Nanobody design against the ribosomal silencing factor RsfS

The target is RsfS from Bacillota: MEDKVQLIVKACEDKIGKDIKIIELEKGRAIADYFIIVTGNTPNQTQAIADEVEKVAMENEIEVFSKEGYRDGNWILVDLGDIILHVFTPEFREYYDLERLWSK

The starting nanobody is: QVQLVESGGGLVQAGGTLKLSCAASGSTSGIRYMAWYRQAPGKQRELVASIFLDVLTNYADSVKGRFTISKDNAENTLYLRMNSLKPEDTAVYYCKAVRFGGGRIYEYWGQGTQVTVSS

Computed backbone of the complex, before any changes:
């Protein structure tokens, strides 16, 4: 699990993703084990981050269940099963403030 | 394409309880985030509580421990149970939904329901 998280984090860093946060979710009731939250400064950058994560996932036999919000690029949801990646532009990240989610 | 209709507002004494409802209809597939916001006279609209992916909740510090957000997925209805109400909770309460579809993000607001807490 930690190896998988680090693989995704590295993919985000390789596309200059910023302010990467890892949130461990409450076991037993969560839809995943982790959120990974990252900022891309523009919709093109958020798309590039999501593309790199998808590529790295495929190379490492990590299934990508869905990729939502990609076309707009302001908030991209990548469902990797036990990890959900959130790729935000700065305005959307500040507005929705998922970092304050109650993860206990 | 999504309609949000709030109900359950009204006049209540301080210390009382209310339960707000927000019924979502239309193209509700792909709603990933729902929230309650409120706006008091002369103030900016502020987040009260949110629910993400139907399970992950967030609360404003001012309501934590007193308010509970929940969602009935079968009825696509968002709730806000408000306990220990204070005059400071007086506001119009708005429902918000965020839908993901066709690679796009859609934001929807309800018309609001008035909550008035008398001392």
């Amino acid at each position: 699990m930690e190896d998988k998280v680090q693989l995704i984090v590295k993919a985000c860093e390789d596309k200059i993703g910023k302010d990467i946060k890892i949130i461990e979710l409450e076991k037993g009731r969560a839809i995943a084990d982790y959120f990974i939250i990252v900022t891309g400064n523009t919709p093109n950058q958020t798309q590039a981050i999501a593309d790199e994560v998808e590529k790295v996932a495929m190379e490492n036999e990590i299934e990508v269940f869905s990729k939502e919000g990609y076309r707009d690029g302001n908030w991209i949801l990548v469902d990797l099963g036990d990890i959900i990646l959130h790729v935000f532009t700065p305005e959307f990240r500040e507005y929705y403030d998922l970092e304050r989610l109650w993860s206990k | 394409q999504v309609q949000l209709v709030e109900s359950g507002g009204g006049l209540v004494q301080a210390g009382g309880t209310l339960k707000l409802s927000c019924a979502a209809s239309g193209s509700t597939s792909g709603i990933r985030y729902m929230a309650w916001y409120r706006q008091a006279p002369g103030k900016q609209r502020e987040l009260v509580a949110s629910i993400f992916l139907d399970v992950l909740t967030n609360y404003a510090d001012s309501v934590k421990g007193r308010f509970t957000i929940s969602k009935d997925n079968a009825e696509n209805t968002l709730y806000l149970r408000m306990n220990s109400l204070k005059p400071e909770d007086t506001a119009v309460y708005y429902c918000k939904a965020v839908r993901f579809g066709g690679g796009r993000i859609y934001e929807y607001w309800g018309q609001g329901t008035q909550v008035t807490v008398s001392s």

Residues are numbered sequentially along each chain, without an antibody numbering scheme. On the target, the site includes strand residues F35, E68, W75, L77, D79, I84 and H86, and helix residues F92, Y95 and Y96. Loops add L25, R29, I31, the stretch from G69 to D72, and the tail from D97 onward. The nanobody meets this surface with all three CDRs and part of its framework.

All structures here are models, and effects on binding are predicted by evaluating those models, not measured. Each design makes its replacements in the binder, starting from the best design so far.

1. L53->R changes a CDR2 leucine that rests against target I31 and F35. The replacement is predicted to be helpful and is carried forward. Arginine keeps the I31 contact and adds a salt bridge to target D79. It probably suits this spot because its long stem can cover a hydrophobic residue while its charged tip reaches the acid.

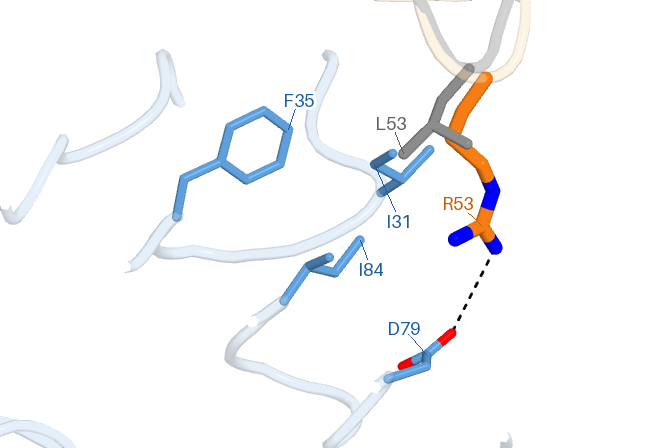
L53->R near target I31, F35, D79 and I84, with the old side chain gray, the new one orange and target residues blue. Only one of the repeated predictions is pictured each time, with dashes for its possible hydrogen bonds; a bond that most other predictions lack is treated as absent in the text.

2. I105->P alters a CDR3 residue that lies against target W75 and hydrogen-bonds through its backbone to target D72. The modelled interaction gets much weaker, so isoleucine stays. Proline still touches W75, but the hydrogen bond disappears, the pose shifts, and binder Y33 loses target W75 and Y96. Proline has no amide hydrogen and restricts the backbone, either of which could unsettle the loop.

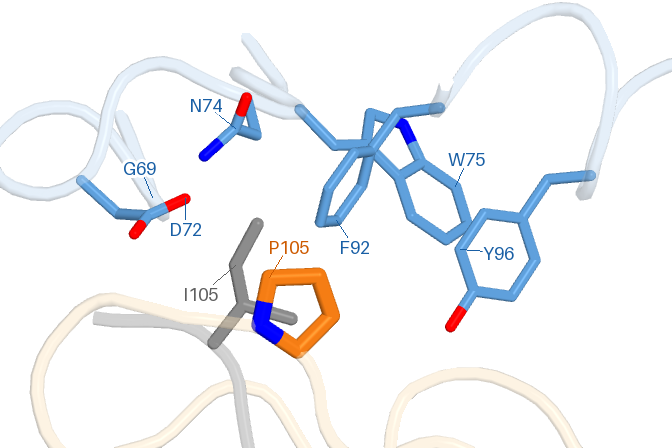
I105->P with target G69, D72, N74, W75, F92 and Y96.

3. N58->G removes a CDR2 side chain that contacts target L101. This design is more likely to bind, by the model, and becomes the best so far. Glycine only grazes target L101 and W102, but binder F52 and L56 now reach W102. The vacated space may let the target's tail settle closer to CDR2.

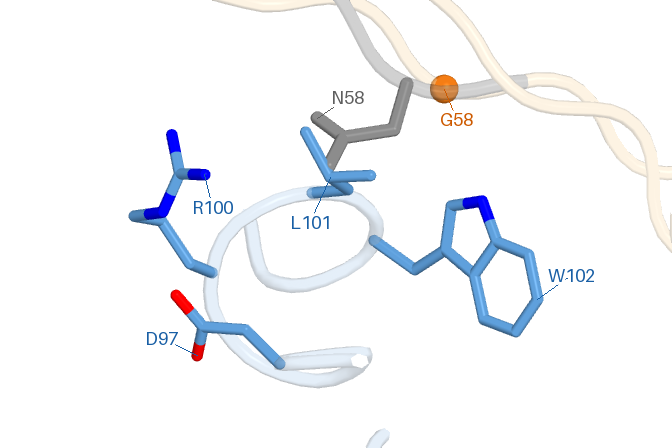
N58->G beside target D97, R100, L101 and W102.

4. S50->K and R104->Y come together. In CDR2, S50 hardly reaches target L101 and W102; in CDR3, R104 lies along target R71 and D72, close to R71's like charge. The modelled interaction gets stronger, and both replacements are kept. Lysine hydrogen-bonds to the backbone of target Y96 and D97 and leans on L101, while tyrosine preserves the R71 and D72 contacts. Either the new bonds or relief of repulsion could be responsible, and their shares cannot be separated.

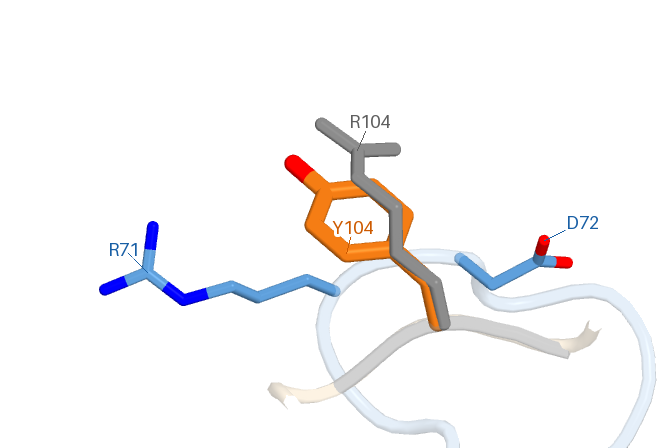
R104->Y next to target R71 and D72.

5. R53->G strips away the CDR2 side chain that touches target I31 and I84 and pairs with D79. The change is predicted to be harmful, and arginine is retained. Glycine makes no lasting contact with the target, and binder L56 also loses I31. This supports the idea that position 53 contributes through its reach and charge.

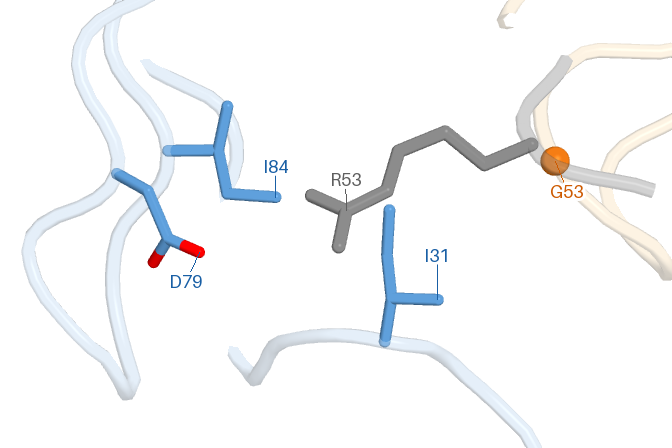
R53->G with target I31, D79 and I84.

6. D54->G affects the next CDR2 residue, which has no consistent contact with the target. It is predicted to be harmless but brings no gain, so it is not adopted. Glycine stays clear of the target too. Binder F52 and R53 lose contact with target L98 and I84 respectively, apparently at little cost.

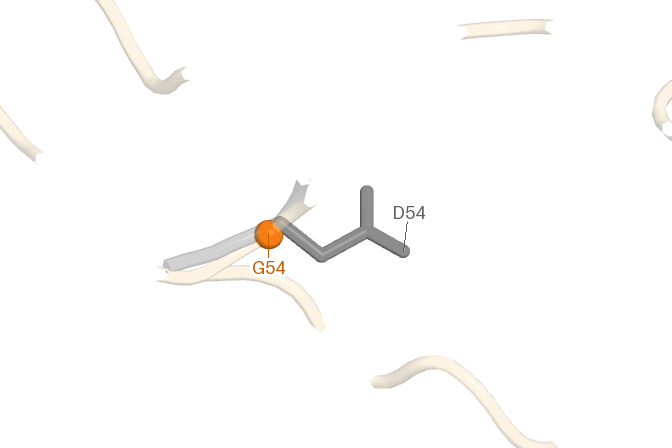
D54->G, with no target residue close enough to be drawn.

7. F100->S exchanges a CDR3 ring that covers target E68, G69, W75 and L77. By the model, the result is far less likely to bind, and it is set aside. Serine merely brushes E68. Binder R32 gains contacts with target W75, and R53 pairs with E68, but these seem a poor substitute for a nonpolar ring over W75 and L77.

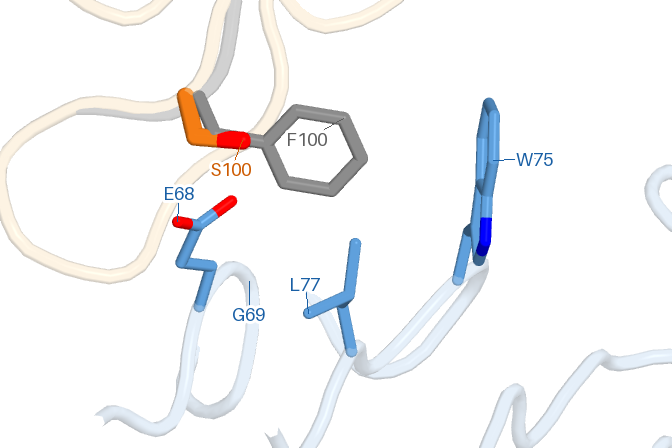
F100->S over target E68, G69, W75 and L77.

8. K96->H replaces the lysine at the base of CDR3, which hydrogen-bonds to target Y95 and Y96 and lies against the latter. The replacement is predicted to be very harmful, so lysine remains. Histidine keeps only the bond to target Y96, and framework Y37 also loses its bond to target Y95. A short, rigid ring probably cannot serve both tyrosines as a flexible lysine does.

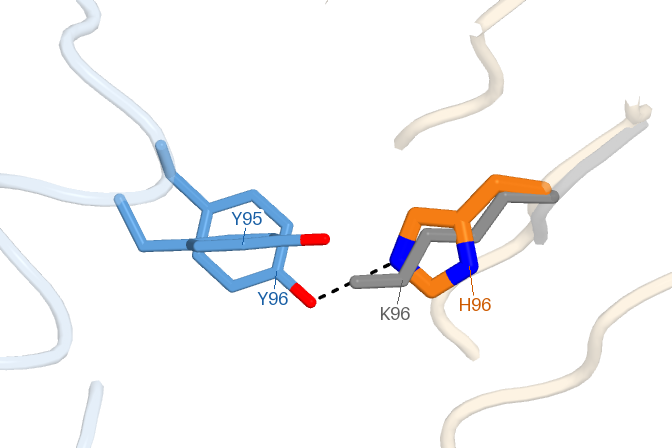
K96->H facing target Y95 and Y96.

9. T57->S and G58->I change neighbors in CDR2. T57 hydrogen-bonds to the backbone of target W102, and G58 just skims target R100, L101 and W102. The modelled interaction gets weaker, and neither replacement is kept. Isoleucine contacts target L98 and W102, but serine has no steady contact. Bulk at 58 may push the tail out of register, although the serine could also be responsible.

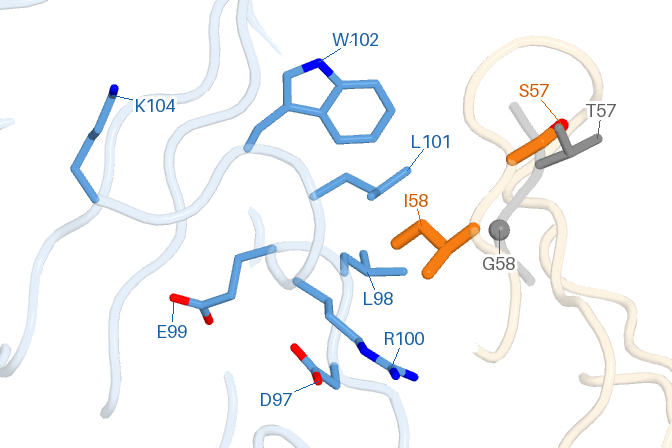
T57->S and G58->I along target residues D97 to W102 and K104.

10. T57->F and Y104->E involve the CDR2 threonine bonded to target W102 and the CDR3 tyrosine beside target R71 and D72. The modelled interaction is essentially unchanged, and the best design so far stands. Phenylalanine keeps the backbone-to-backbone bond with W102 and touches target S103. Glutamate forms a salt bridge with R71 but sits near the like charge of D72, so gains and losses may cancel.

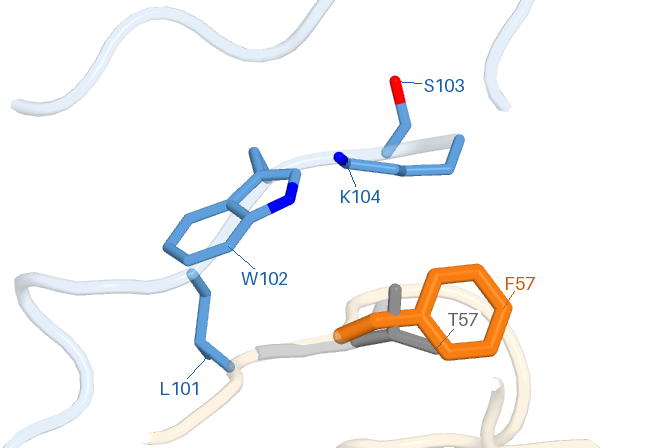
T57->F near target L101, W102, S103 and K104.

11. G103->L and Y104->L put two leucines into CDR3. G103 makes backbone hydrogen bonds with target Y70, R71 and D72, and Y104 rests on the last two. The pair is predicted to be strongly harmful and is dropped. Both leucines touch R71, and L104 still meets D72, but the bond to Y70 is lost and binder F100 leaves target G69. The loop may need glycine's backbone freedom, though the loss of tyrosine could contribute.

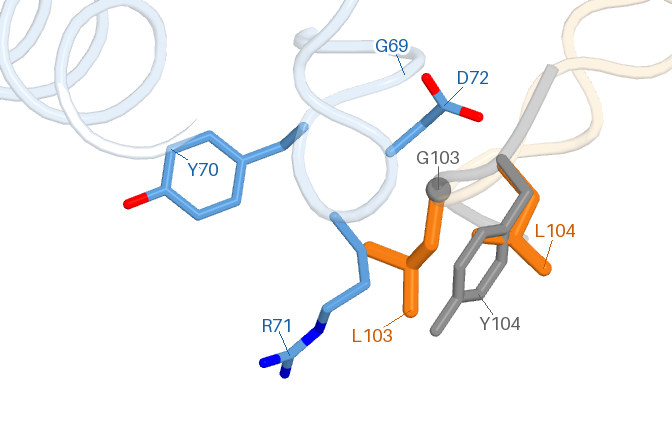
G103->L and Y104->L against target G69, Y70, R71 and D72.

12. F100->H puts a different ring on the patch formed by target E68, G69, W75 and L77. The modelled interaction becomes far weaker, and phenylalanine stays. Histidine keeps all of these contacts except G69, so contacts alone hardly explain so large a loss. Taken with the serine result, it suggests that the patch needs a large, nonpolar side chain.

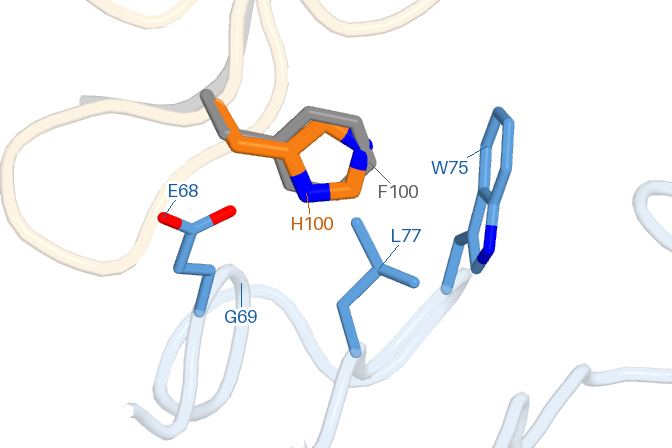
F100->H with target E68, G69, W75 and L77.

13. Y33->A shortens a CDR1 residue that nestles against target W75, Y96 and L98. This design is much less likely to bind, by the model, and is not pursued. Alanine no longer reaches the target, and binder Y37 loses its hold on target Y95. Removing the ring probably leaves a gap among these hydrophobic residues and loosens neighboring contacts.

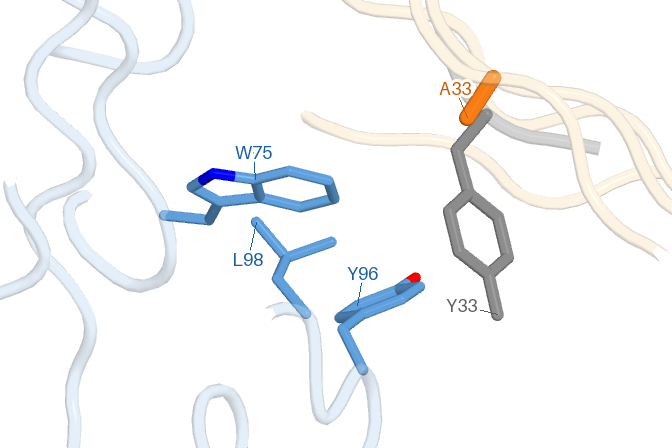
Y33->A among target W75, Y96 and L98.

14. Y104->D changes only the CDR3 tyrosine that lies along target R71 and D72. The prediction is that it is harmful, so tyrosine is retained. Aspartate gains a salt bridge to R71 but gives up the close packing against both residues. Glutamate, tolerated alongside T57->F, still lay against R71, so covering this loop may matter more than complementing one charge.

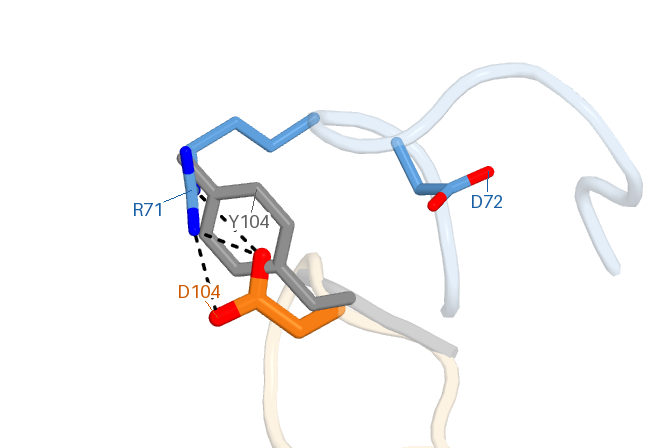
Y104->D beside target R71 and D72.

15. R53->N and I105->F act on separate loops. In CDR2, R53 contacts target I31, I84 and D79; in CDR3, I105 contacts target D72 and W75. The combination is less likely to bind, by the model, and is discarded. Phenylalanine extends its reach to target F92 and Y96, while asparagine loses the salt bridge and scarcely meets I31 and I84. Given design 5, losing arginine could account for the decline, leaving the value of F105 unknown.

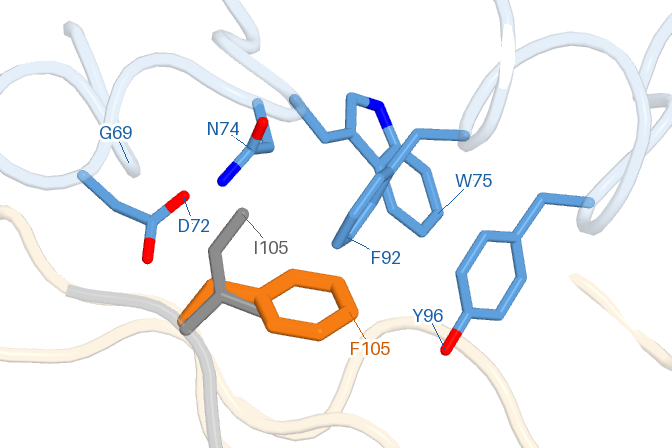
I105->F with target G69, D72, N74, W75, F92 and Y96.

16. L56->V and K96->Y are made together. In CDR2, L56 touches target L25, I31, F35, L101 and S103; in CDR3, K96 bonds to target Y95 and Y96. The modelled interaction weakens sharply, and both original residues stay. Valine trades I31 and S103 for target W102. The new tyrosine keeps its bond and packing with target Y96 but misses Y95. That echoes the histidine in design 8, though valine may share the blame.

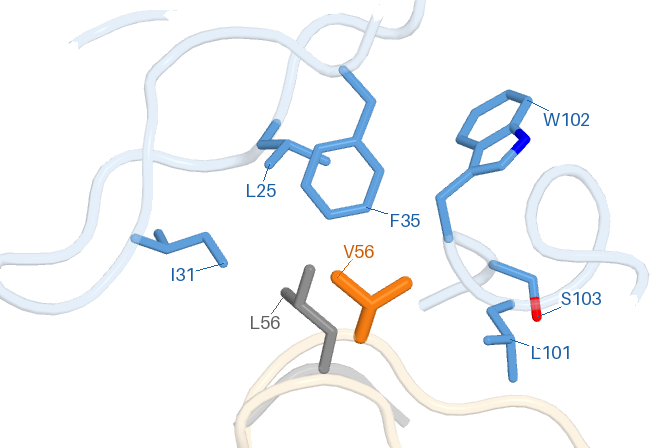
L56->V amid target L25, I31, F35, L101, W102 and S103.

17. F52->M and G103->R change the CDR2 ring that sits among target I31, F35, W75, L77, H86, L98 and L101, and the CDR3 glycine bonded to target Y70, R71 and D72. Together they are predicted to be very harmful, and neither is carried forward. Methionine retains only F35, W75 and L101. Arginine loses the Y70 bond and brings a positive charge close to R71. A poorly filled pocket and a disturbed loop pairing are both plausible causes.

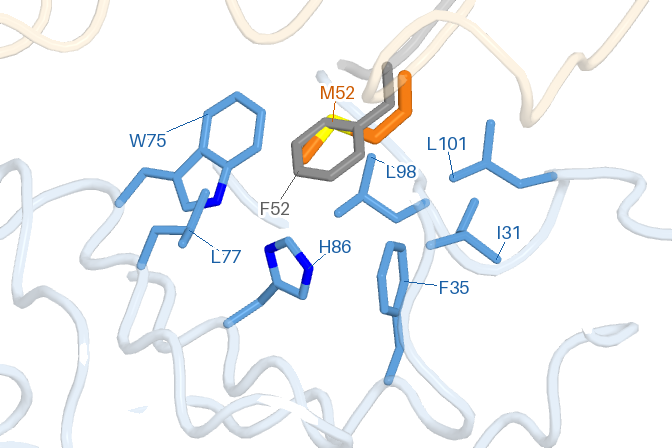
F52->M surrounded by target I31, F35, W75, L77, H86, L98 and L101.

18. V55->A trims a CDR2 residue that leans on target R29. The model finds the design about as likely to bind as before, and valine is left in place. Alanine makes only a glancing contact with R29, which suggests that this contact at the edge of the site contributes little.

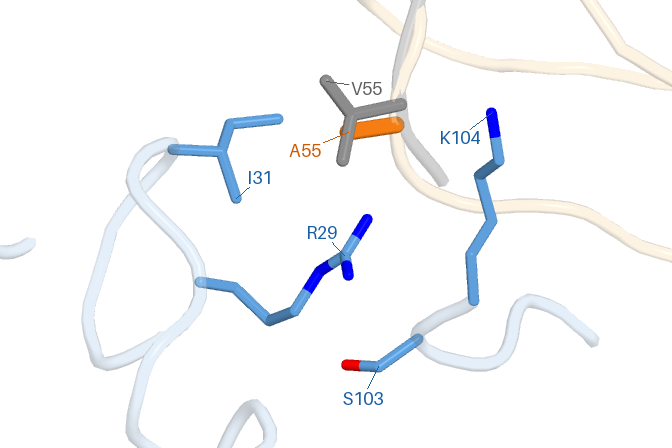
V55->A near target R29, I31, S103 and K104.

The best design overall is design 4, which carries S50->K, L53->R, N58->G and R104->Y. It has a confidently modelled interface and is predicted to be far more likely to bind than the starting nanobody.

Its sequence is: QVQLVESGGGLVQAGGTLKLSCAASGSTSGIRYMAWYRQAPGKQRELVAKIFRDVLTGYADSVKGRFTISKDNAENTLYLRMNSLKPEDTAVYYCKAVRFGGGYIYEYWGQGTQVTVSS

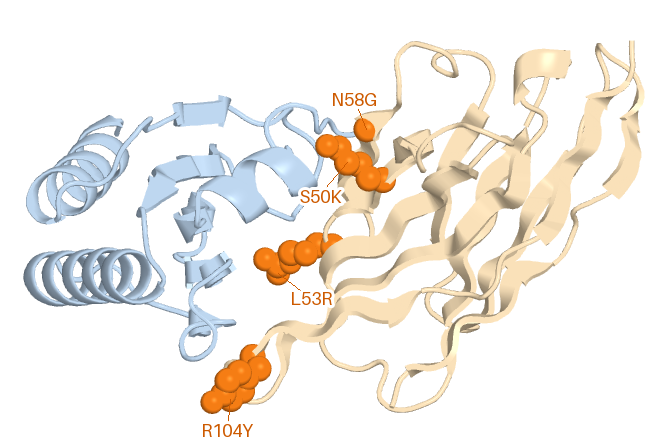
The whole final complex, with the target pale blue, the binder pale orange and side chains that differ from the start as orange spheres.

The predictions favor a binder that covers the hydrophobic surface around target W75, L77 and L98 with large aromatic side chains. Binder Y33 and F100 have the clearest support, since replacing either alone is very costly in the model. F52 and L56 cover the adjoining surface around target F35 and L101, though each was changed only as part of a pair.

Around this core, the model prefers long, positive side chains: binder R53 to reach target D79, and K96 to bond with both target tyrosines, Y95 and Y96. Glycine is favored at binder position 58, next to the target's tail. Binder K50, which bonds to the target backbone, and Y104, which covers target R71 and D72, are favored as a pair. Backbone bonds from binder positions 57 and 103 also appear worth preserving, while positions 54 and 55 tolerate smaller residues.

The predictions argue against small or polar residues at binder position 100, alanine at 33, rings at 96, short side chains at 53, aspartate at 104 and proline at 105. Less certainly, because the evidence comes from paired replacements, they also discourage bulk at 58 and 103.